Substitutions in a nanobody modelled against a YbgC/FadM family acyl-CoA thioesterase

Target, a YbgC/FadM family acyl-CoA thioesterase from Campylobacterota: MKIKIYYEDTDAGGVVYHTNYLKYCERARSELFFSRGLMPLGEDGSGFVVRSLKCDFLTPARLGDVLEVTTEISDTKRVSIRLKQSIYRCDIKIFEMDITLVFVKNSKPSKIPQKFLKIFDTL

Starting binder, a nanobody (VHH): QVQLVESGGGLVRTGGSLRLSCAASGSTLKYLDVKWYRQAPGLQREWIATILPDGSTKYASSVEGRFTGSRENEETVYLYLNNLEPEDTAVYYCEVFGLNTERTYWGQGTQVTVSS

The two are predicted to dock like this:
């Protein structure tokens, strides 16, 4: 998934504000569903929540840069999935993240629907 | 629900090329991953390519650089087979997983035969 950097993405120091990298990773996760005509939400209001993440900011991005977000499965369990997401500028990794998502229904961990597991299997 | 029909197979000489098609009826391929498999006589079915909804592609190492997948429209995808060798002789299948039905659908296959 490609993302172009605009003024709104940058901070007072002229670089992408670090929290925006998390937003770009979220957009990439959502696009796995949108590209398949699905919402990342269950019809009953269920959905994924972020349980934990660890990330490294390796080198800054700037106004006009074009970034690429990649997503990989690290592990899949009945109610949770771990992903590795990386952001590149011209084949140089600038950000990486390990993230754990839990599927919840009525505020409780619940089994990930098969159709969502199938989408992740394409990674 | 989803019916898949492969076509474009045939007899071709070593070094030749073919274009296979996978056509859907009763549904669209727009939102589905389309996978290509092949099965040589006496062997297990082998995954060779995946065409994702955004048009990006993945290939098995045995065919990478020689085979190219693409989407023609919302009902048809192609697999271009270039620089064919006798070892590519197989029945070629397309496969989708219906996200709403949670079922796997296969075409009947198309025969590719590569002669020396």
């Amino acid at each position: 998934m490609k993302i172009k950097i605009y003024y709104e993405d940058t901070d007072a120091g002229g670089v992408v504000y670090h929290t925006n990298y998390l937003k770009y990773c979220e957009r990439a996760r959502s696009e796995l569903f949108f590209s398949r005509g699905l919402m990342p939400l269950g019809e009953d209001g269920s959905g994924f929540v972020v349980r934990s993440l660890k990330c490294d900011f390796l080198t800054p991005a700037r106004l006009g840069d074009v970034l690429e977000v990649t997503t990989e499965i690290s592990d899949t369990k009945r109610v949770s999935i771990r992903l590795k997401q990386s952001i590149y500028r011209c084949d140089i990794k600038i950000f990486e993240m390990d993230i754990t998502l839990v599927f919840v229904k009525n505020s409780k961990p619940s089994k990930i629907p098969q159709k969502f597991l199938k989408i992740f299997d394409t990674l | 629900q989803v019916q898949l029909v492969e076509s474009g197979g045939g007899l071709v000489r070593t070094g030749g090329s073919l274009r296979l098609s996978c056509a859907a009826s009763g549904s669209t391929l727009k939102y589905l991953d389309v996978k290509w498999y092949r099965q040589a006589p006496g062997l297990q079915r082998e995954w060779i390519a995946t065409i994702l909804p955004d048009g990006s592609t993945k290939y098995a190492s045995s065919v990478e650089g020689r085979f190219t997948g693409s989407r023609e429209n919302e009902e048809t995808v192609y697999l271009y087979l270039n620089n064919l060798e006798p070892e590519d002789t197989a029945v070629y299948y397309c496969e989708v997983f219906g996200l709403n039905t949670e079922r796997t659908y296969w075409g009947q296959g198309t025969q590719v035969t590569v002669s020396s």

The site combines two segments of the target. One comprises helical Ser35 and Arg36 and the loop residues Gly37 and Leu38. The other comprises helical Gln114, Lys115, Lys118, Ile119, Asp121 and Thr122, followed by Leu123 at the end of the sequence shown. Numbering is sequential along each chain and follows no antibody scheme. Nothing here is measured in a laboratory: both the structures and the effects on binding are computed.

In the starting binder, Asp33 of CDR1 forms a salt bridge with target Arg36 and rests against target Thr122. The binder's Tyr31, Pro53 and Leu99 also lie against Arg36, while its Lys58 and Phe97 engage the second segment. Each step makes one substitution in the template, meaning the best design so far, and only an improvement is carried forward.

In the E102M variant, the binder's predicted hold on the target is weaker. Glu102 of CDR3 only grazes target Gln114 and Lys115, yet with methionine the binder cannot be placed reliably. So marginal a contact does not explain the result, although a negative charge may be useful near the target's lysines.

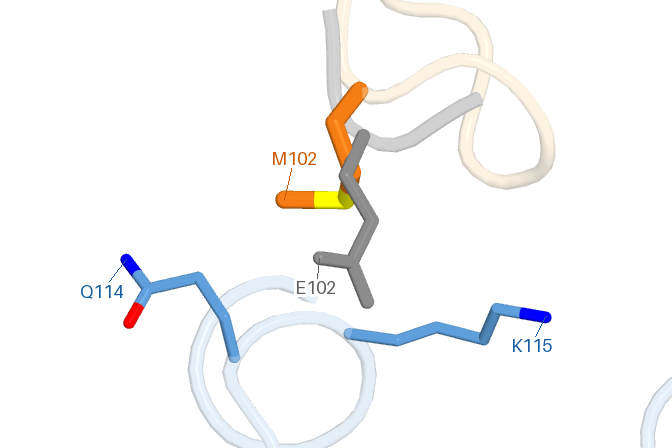
E102M beside target Gln114 and Lys115, with the old side chain in gray, the new one in orange and target residues in blue. In every panel, a dashed line is a polar contact in that particular model; the description keeps to bonds found in a majority of the models.

The binder is next changed by K58M, and the predicted consequence is impaired binding. Lys58 of CDR2 hydrogen-bonds to the backbone of target Thr122 and Leu123. Methionine has a similar reach but neither a charge nor a donor group, and the variant has no dependable docking position. A positively charged tip probably suits the backbone oxygens at this end of the target.

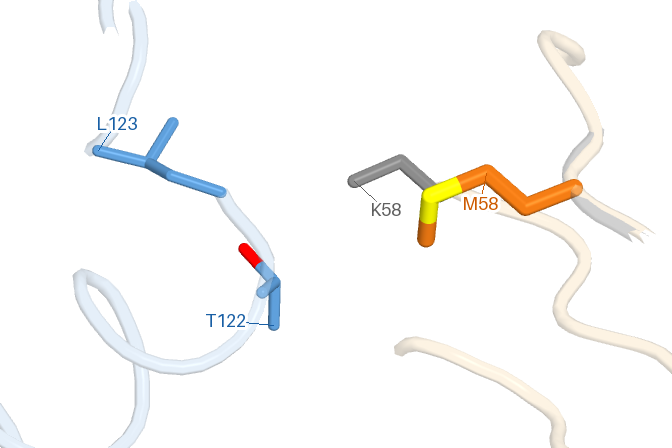
K58M laid onto the template's pose, with target Thr122 and Leu123.

The Y31H variant is predicted to bind about as strongly as the template. Tyr31 of CDR1 lies against target Arg36 and Gly37. Histidine preserves that packing and adds hydrogen bonds to the backbone of target Ser35 and Gly37. These bring no net gain, possibly because they only replace bonds that the same groups would make with water.

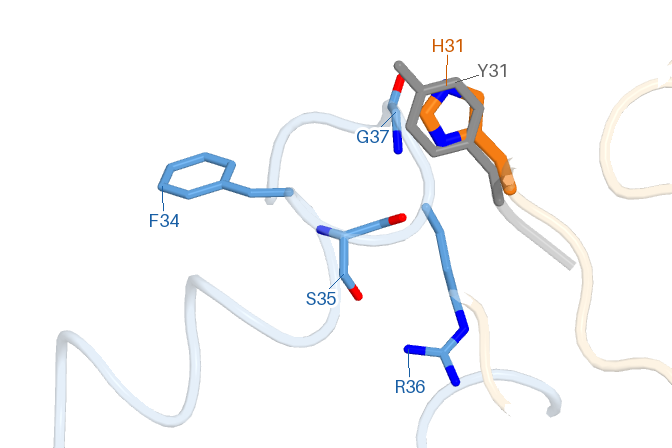
Y31H with target Phe34, Ser35, Arg36 and Gly37.

Computed against the template, L52N is positive for binding. Leu52 of CDR2 just brushes target Arg36 and Thr122, and asparagine keeps only the faint contact with Arg36. The contacts offer no clear reason for the gain, though a small polar residue may sit more comfortably than leucine in these polar surroundings. Asn52 enters the template.

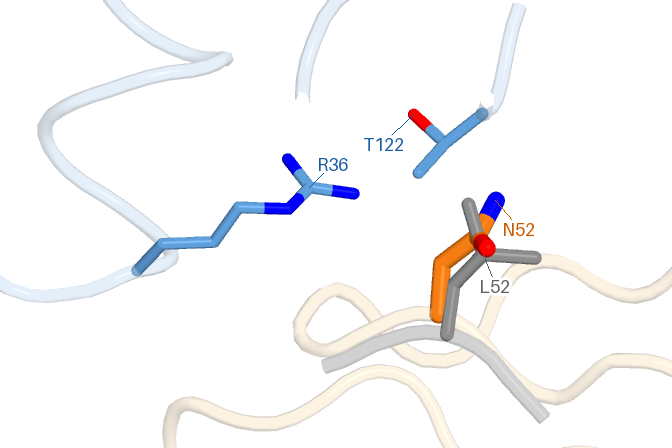
L52N with target Arg36 and Thr122.

With L99V, the modelled hold on the target weakens. In the template, Leu99 of CDR3 touches both Arg36 and Lys115 of the target, bridging the two segments of the site. Valine, shorter by one carbon, retains Lys115 but loses Arg36. The position appears to need enough reach to span that gap.

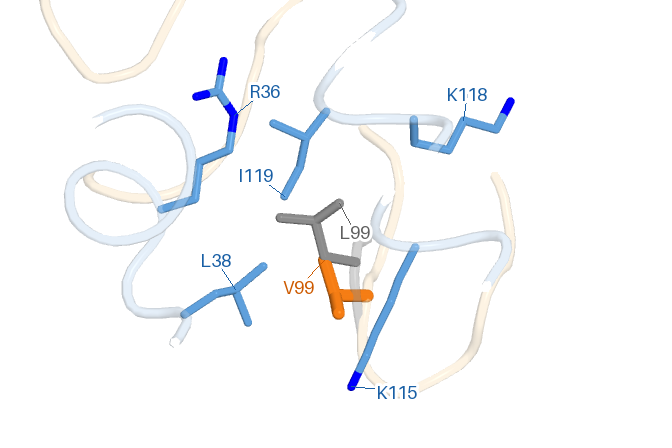
L99V with target Arg36, Leu38, Lys115, Lys118 and Ile119.

Changing the binder by Y31F has no net effect on predicted binding. Phenylalanine covers target Arg36 and Gly37 as tyrosine does, so the hydroxyl seems dispensable. Elsewhere, binder Lys58 loses its hydrogen bond to the backbone of target Thr122 without evident cost.

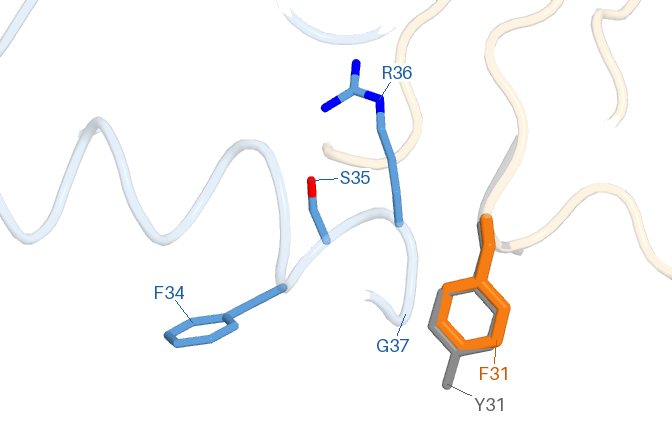
Y31F with target Phe34, Ser35, Arg36 and Gly37.

The F97I variant is expected to bind far less strongly than the template. Phe97 of CDR3 rests against target Lys118, whereas the isoleucine variant yields no trustworthy arrangement of the complex. An aromatic ring offers a flat face to a lysine's carbon chain and can also attract its charge. Branched isoleucine does not offer this, which suggests that hydrophobicity alone is insufficient here.

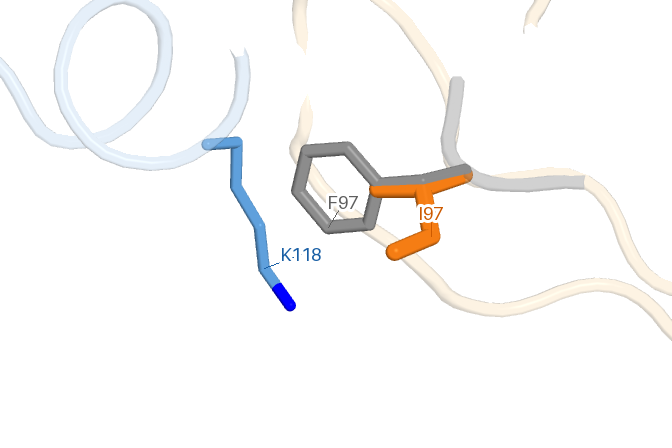
F97I laid onto the template's pose, with target Lys118.

Relative to the template, D33E is computed to be strongly negative for binding. Asp33 pairs with target Arg36 and contacts target Thr122, but with glutamate the binder's position becomes uncertain. Because the charge is conserved, the likely problem is geometry: an extra methylene may push the carboxylate beyond where the arginine can meet it.

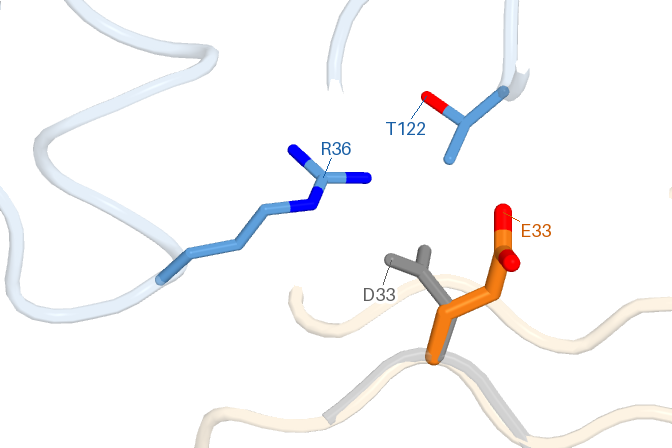
D33E laid onto the template's pose, with target Arg36 and Thr122.

In the Y31L variant, the predicted hold is essentially unchanged. Leucine stays against target Arg36 but gives up the tyrosine's contact with Gly37, while binder Leu99 picks up target Leu38. An aromatic ring does not seem to be required at position 31.

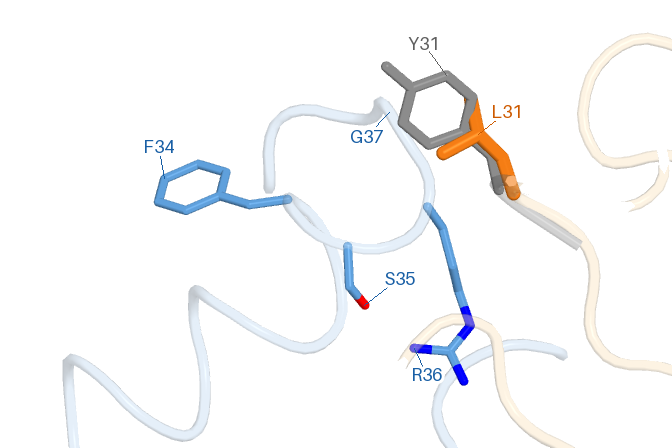
Y31L with target Phe34, Ser35, Arg36 and Gly37.

The substitution F97Y has no appreciable effect on computed binding. Tyrosine leans on target Lys118 just as phenylalanine does. Set beside the isoleucine result, this points to the ring as the useful feature, with the added hydroxyl tolerated but unrewarded. The template keeps Phe97.

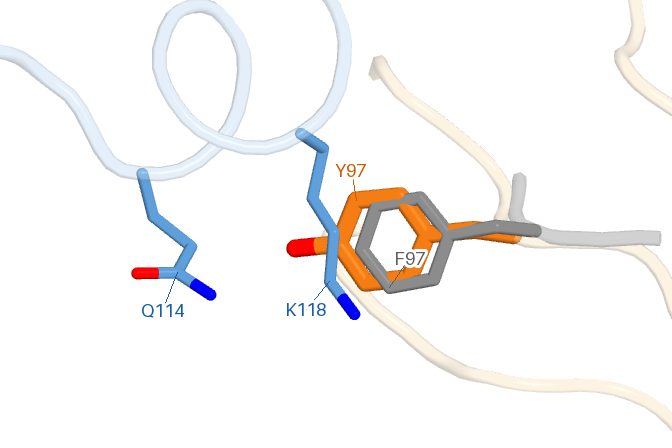
F97Y with target Gln114 and Lys118.

The D33N variant is predicted to bind much more weakly than the template. Asparagine is nearly the same size and shape as aspartate, but it is neutral and cannot form the salt bridge with target Arg36. No reliable binding mode emerges. Together with D33E, this implies that the position needs both the negative charge and the short side chain.

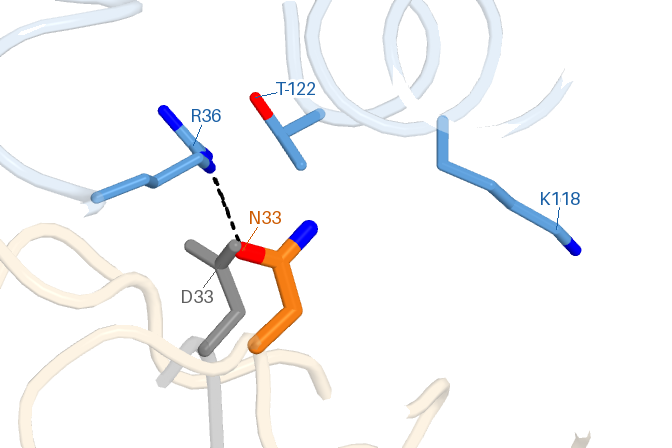
D33N with target Arg36, Lys118 and Thr122.

Computed against the template, N52W is sharply unfavorable for binding. Asn52 makes only glancing contact with target Arg36, and the tryptophan variant does not settle convincingly on the target. The bulky indole may crowd the space near target Arg36 and Thr122. A lightly contacting position does not necessarily have room to spare.

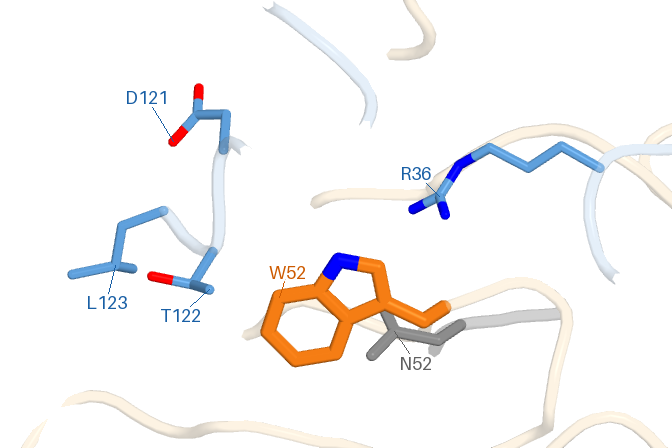
N52W with target Arg36, Asp121, Thr122 and Leu123.

With Y31E, the binder's modelled hold stays about the same. Glutamate lies against target Arg36 and loses the contact with Gly37. Although its charge complements the arginine, it forms no salt bridge. Position 31 thus accepts aromatic, aliphatic and acidic residues alike, and Tyr31 remains in the template.

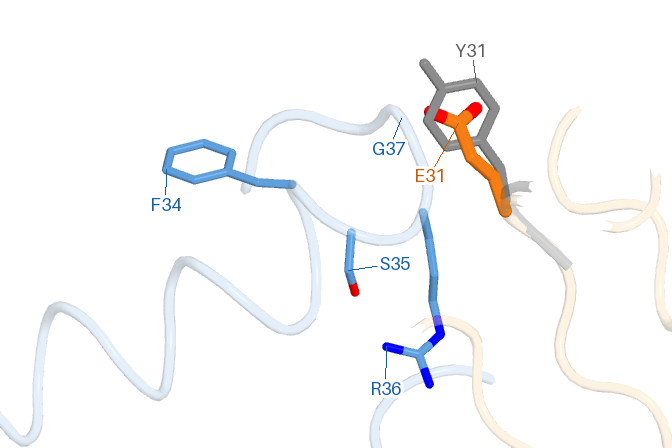
Y31E with target Phe34, Ser35, Arg36 and Gly37.

The binder is then changed by P53V, and enhanced binding is predicted. In CDR2, valine touches target Ser35 and Arg36, as proline does in the template. The differences lie elsewhere: binder Asn52 gains a hydrogen bond to the backbone of target Thr122, binder Tyr31 reaches target Ser35, and binder Leu99 reaches target Leu38. Removing proline's backbone constraint may let the loop, and with it the whole binder, seat more closely. Val53 joins Asn52 in the template.

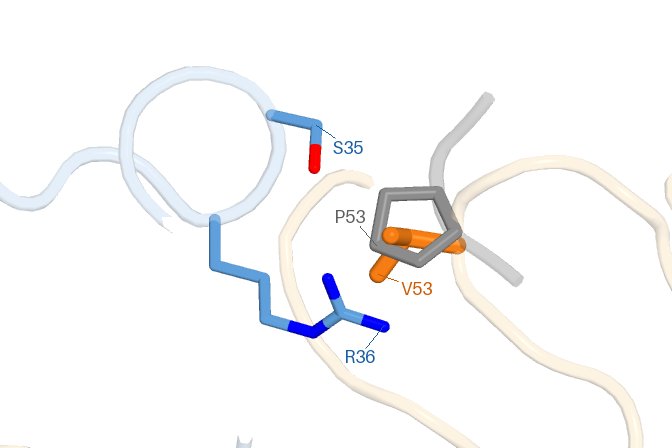
P53V with target Ser35 and Arg36.

The L99Y variant is predicted to bind more strongly than the template. Leu99 by now contacts target Arg36, Leu38, Lys115 and Ile119. Tyrosine keeps Arg36, Leu38 and Ile119 and exchanges Lys115 for Lys118. In addition, binder Asp33 regains contact with target Thr122 and binder Phe97 gains target Lys115, while binder Tyr31 loses target Ser35. The larger ring plausibly fills the hydrophobic patch between the segments better while suiting the basic side chains around it. Tyr99 is carried forward.

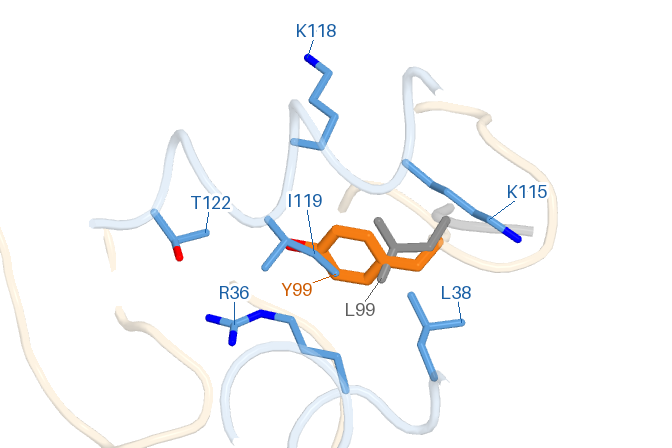
L99Y with target Arg36, Leu38, Lys115, Lys118, Ile119 and Thr122.

Computed again on this template, D33N is strongly negative for binding. Aspartate holds the salt bridge with target Arg36 and touches Thr122, whereas asparagine once more leaves the complex poorly defined. The gains from Val53 and Tyr99 apparently cannot compensate for losing the charge.

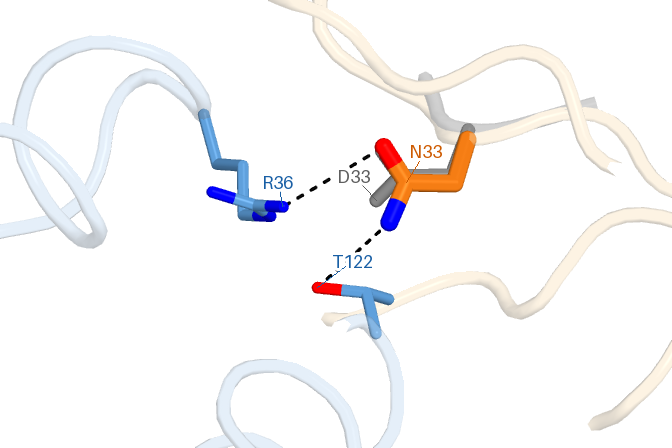
D33N with target Arg36 and Thr122.

In the K58R variant, the predicted hold is about equal to the template's. The lysine's hydrogen bonds to the backbone of target Thr122 and Leu123 give way to light arginine contacts with Asp121, Thr122 and Leu123. Binder Phe97 also loses target Gln114 and Lys115. Since arginine is tolerated and methionine is not, positive charge may matter more here than any particular hydrogen bond. Lys58 is retained.

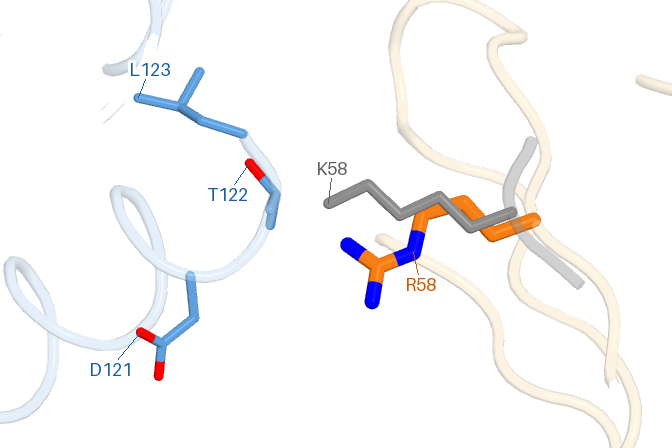
K58R with target Asp121, Thr122 and Leu123.

When the binder is changed by D33T, the predicted result is severe impairment. Threonine keeps the contact with target Thr122 but loses the salt bridge to Arg36. Binder Tyr99 gains a hydrogen bond to that arginine and binder Tyr31 regains target Ser35, yet these do not offset the loss. This is the most direct indication that the value of Asp33 lies in its ion pair.

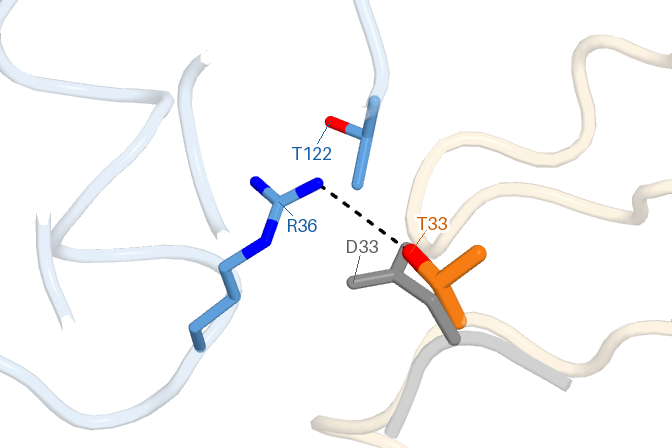
D33T with target Arg36 and Thr122.

The Y99R variant is expected to bind far less strongly than the template. Tyr99 fits among target Arg36, Leu38, Lys118 and Ile119, but with arginine no credible placement is found. Arginine has ample reach, so the probable fault is a positive charge set against hydrophobic residues and between like charges.

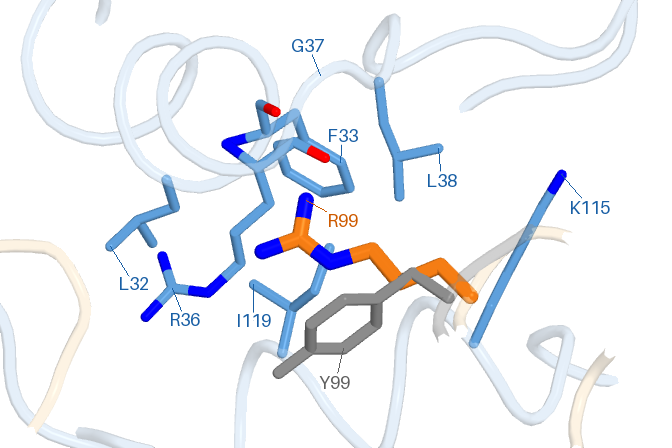
Y99R laid onto the template's pose, with target Leu32, Phe33, Arg36, Gly37, Leu38, Lys115 and Ile119.

The best design overall carries L52N, P53V and L99Y. It is predicted to bind far better than the starting nanobody, although confidence in its modelled interface is only moderate.

Final binder: QVQLVESGGGLVRTGGSLRLSCAASGSTLKYLDVKWYRQAPGLQREWIATINVDGSTKYASSVEGRFTGSRENEETVYLYLNNLEPEDTAVYYCEVFGYNTERTYWGQGTQVTVSS

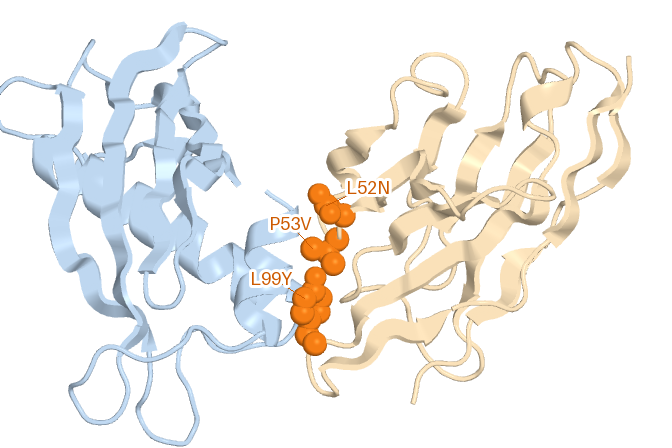
The whole final complex, with the target in pale blue, the binder in pale orange and the side chains that differ from the start as orange spheres.

The predictions favor a binder that anchors target Arg36 with aspartate at position 33 and spans the two segments with a large, uncharged side chain at 99, tyrosine being the best tried. They favor an aromatic ring at 97 against target Lys118 and a positive charge at 58 near the target's last residues. In CDR2 they also prefer a small polar asparagine at 52, which in the final model bonds to the backbone of target Thr122, and valine over proline at 53. Glutamate is worth keeping at 102, where it ends up against target Lys115 and hydrogen-bonded to its backbone, while position 31 tolerates varied chemistry. The changes predicted to harm binding, and so to be avoided, are lengthening or neutralizing Asp33, shortening position 99 or making it basic, removing the ring at 97, placing tryptophan at 52, and replacing the charge at 58 or 102 with methionine.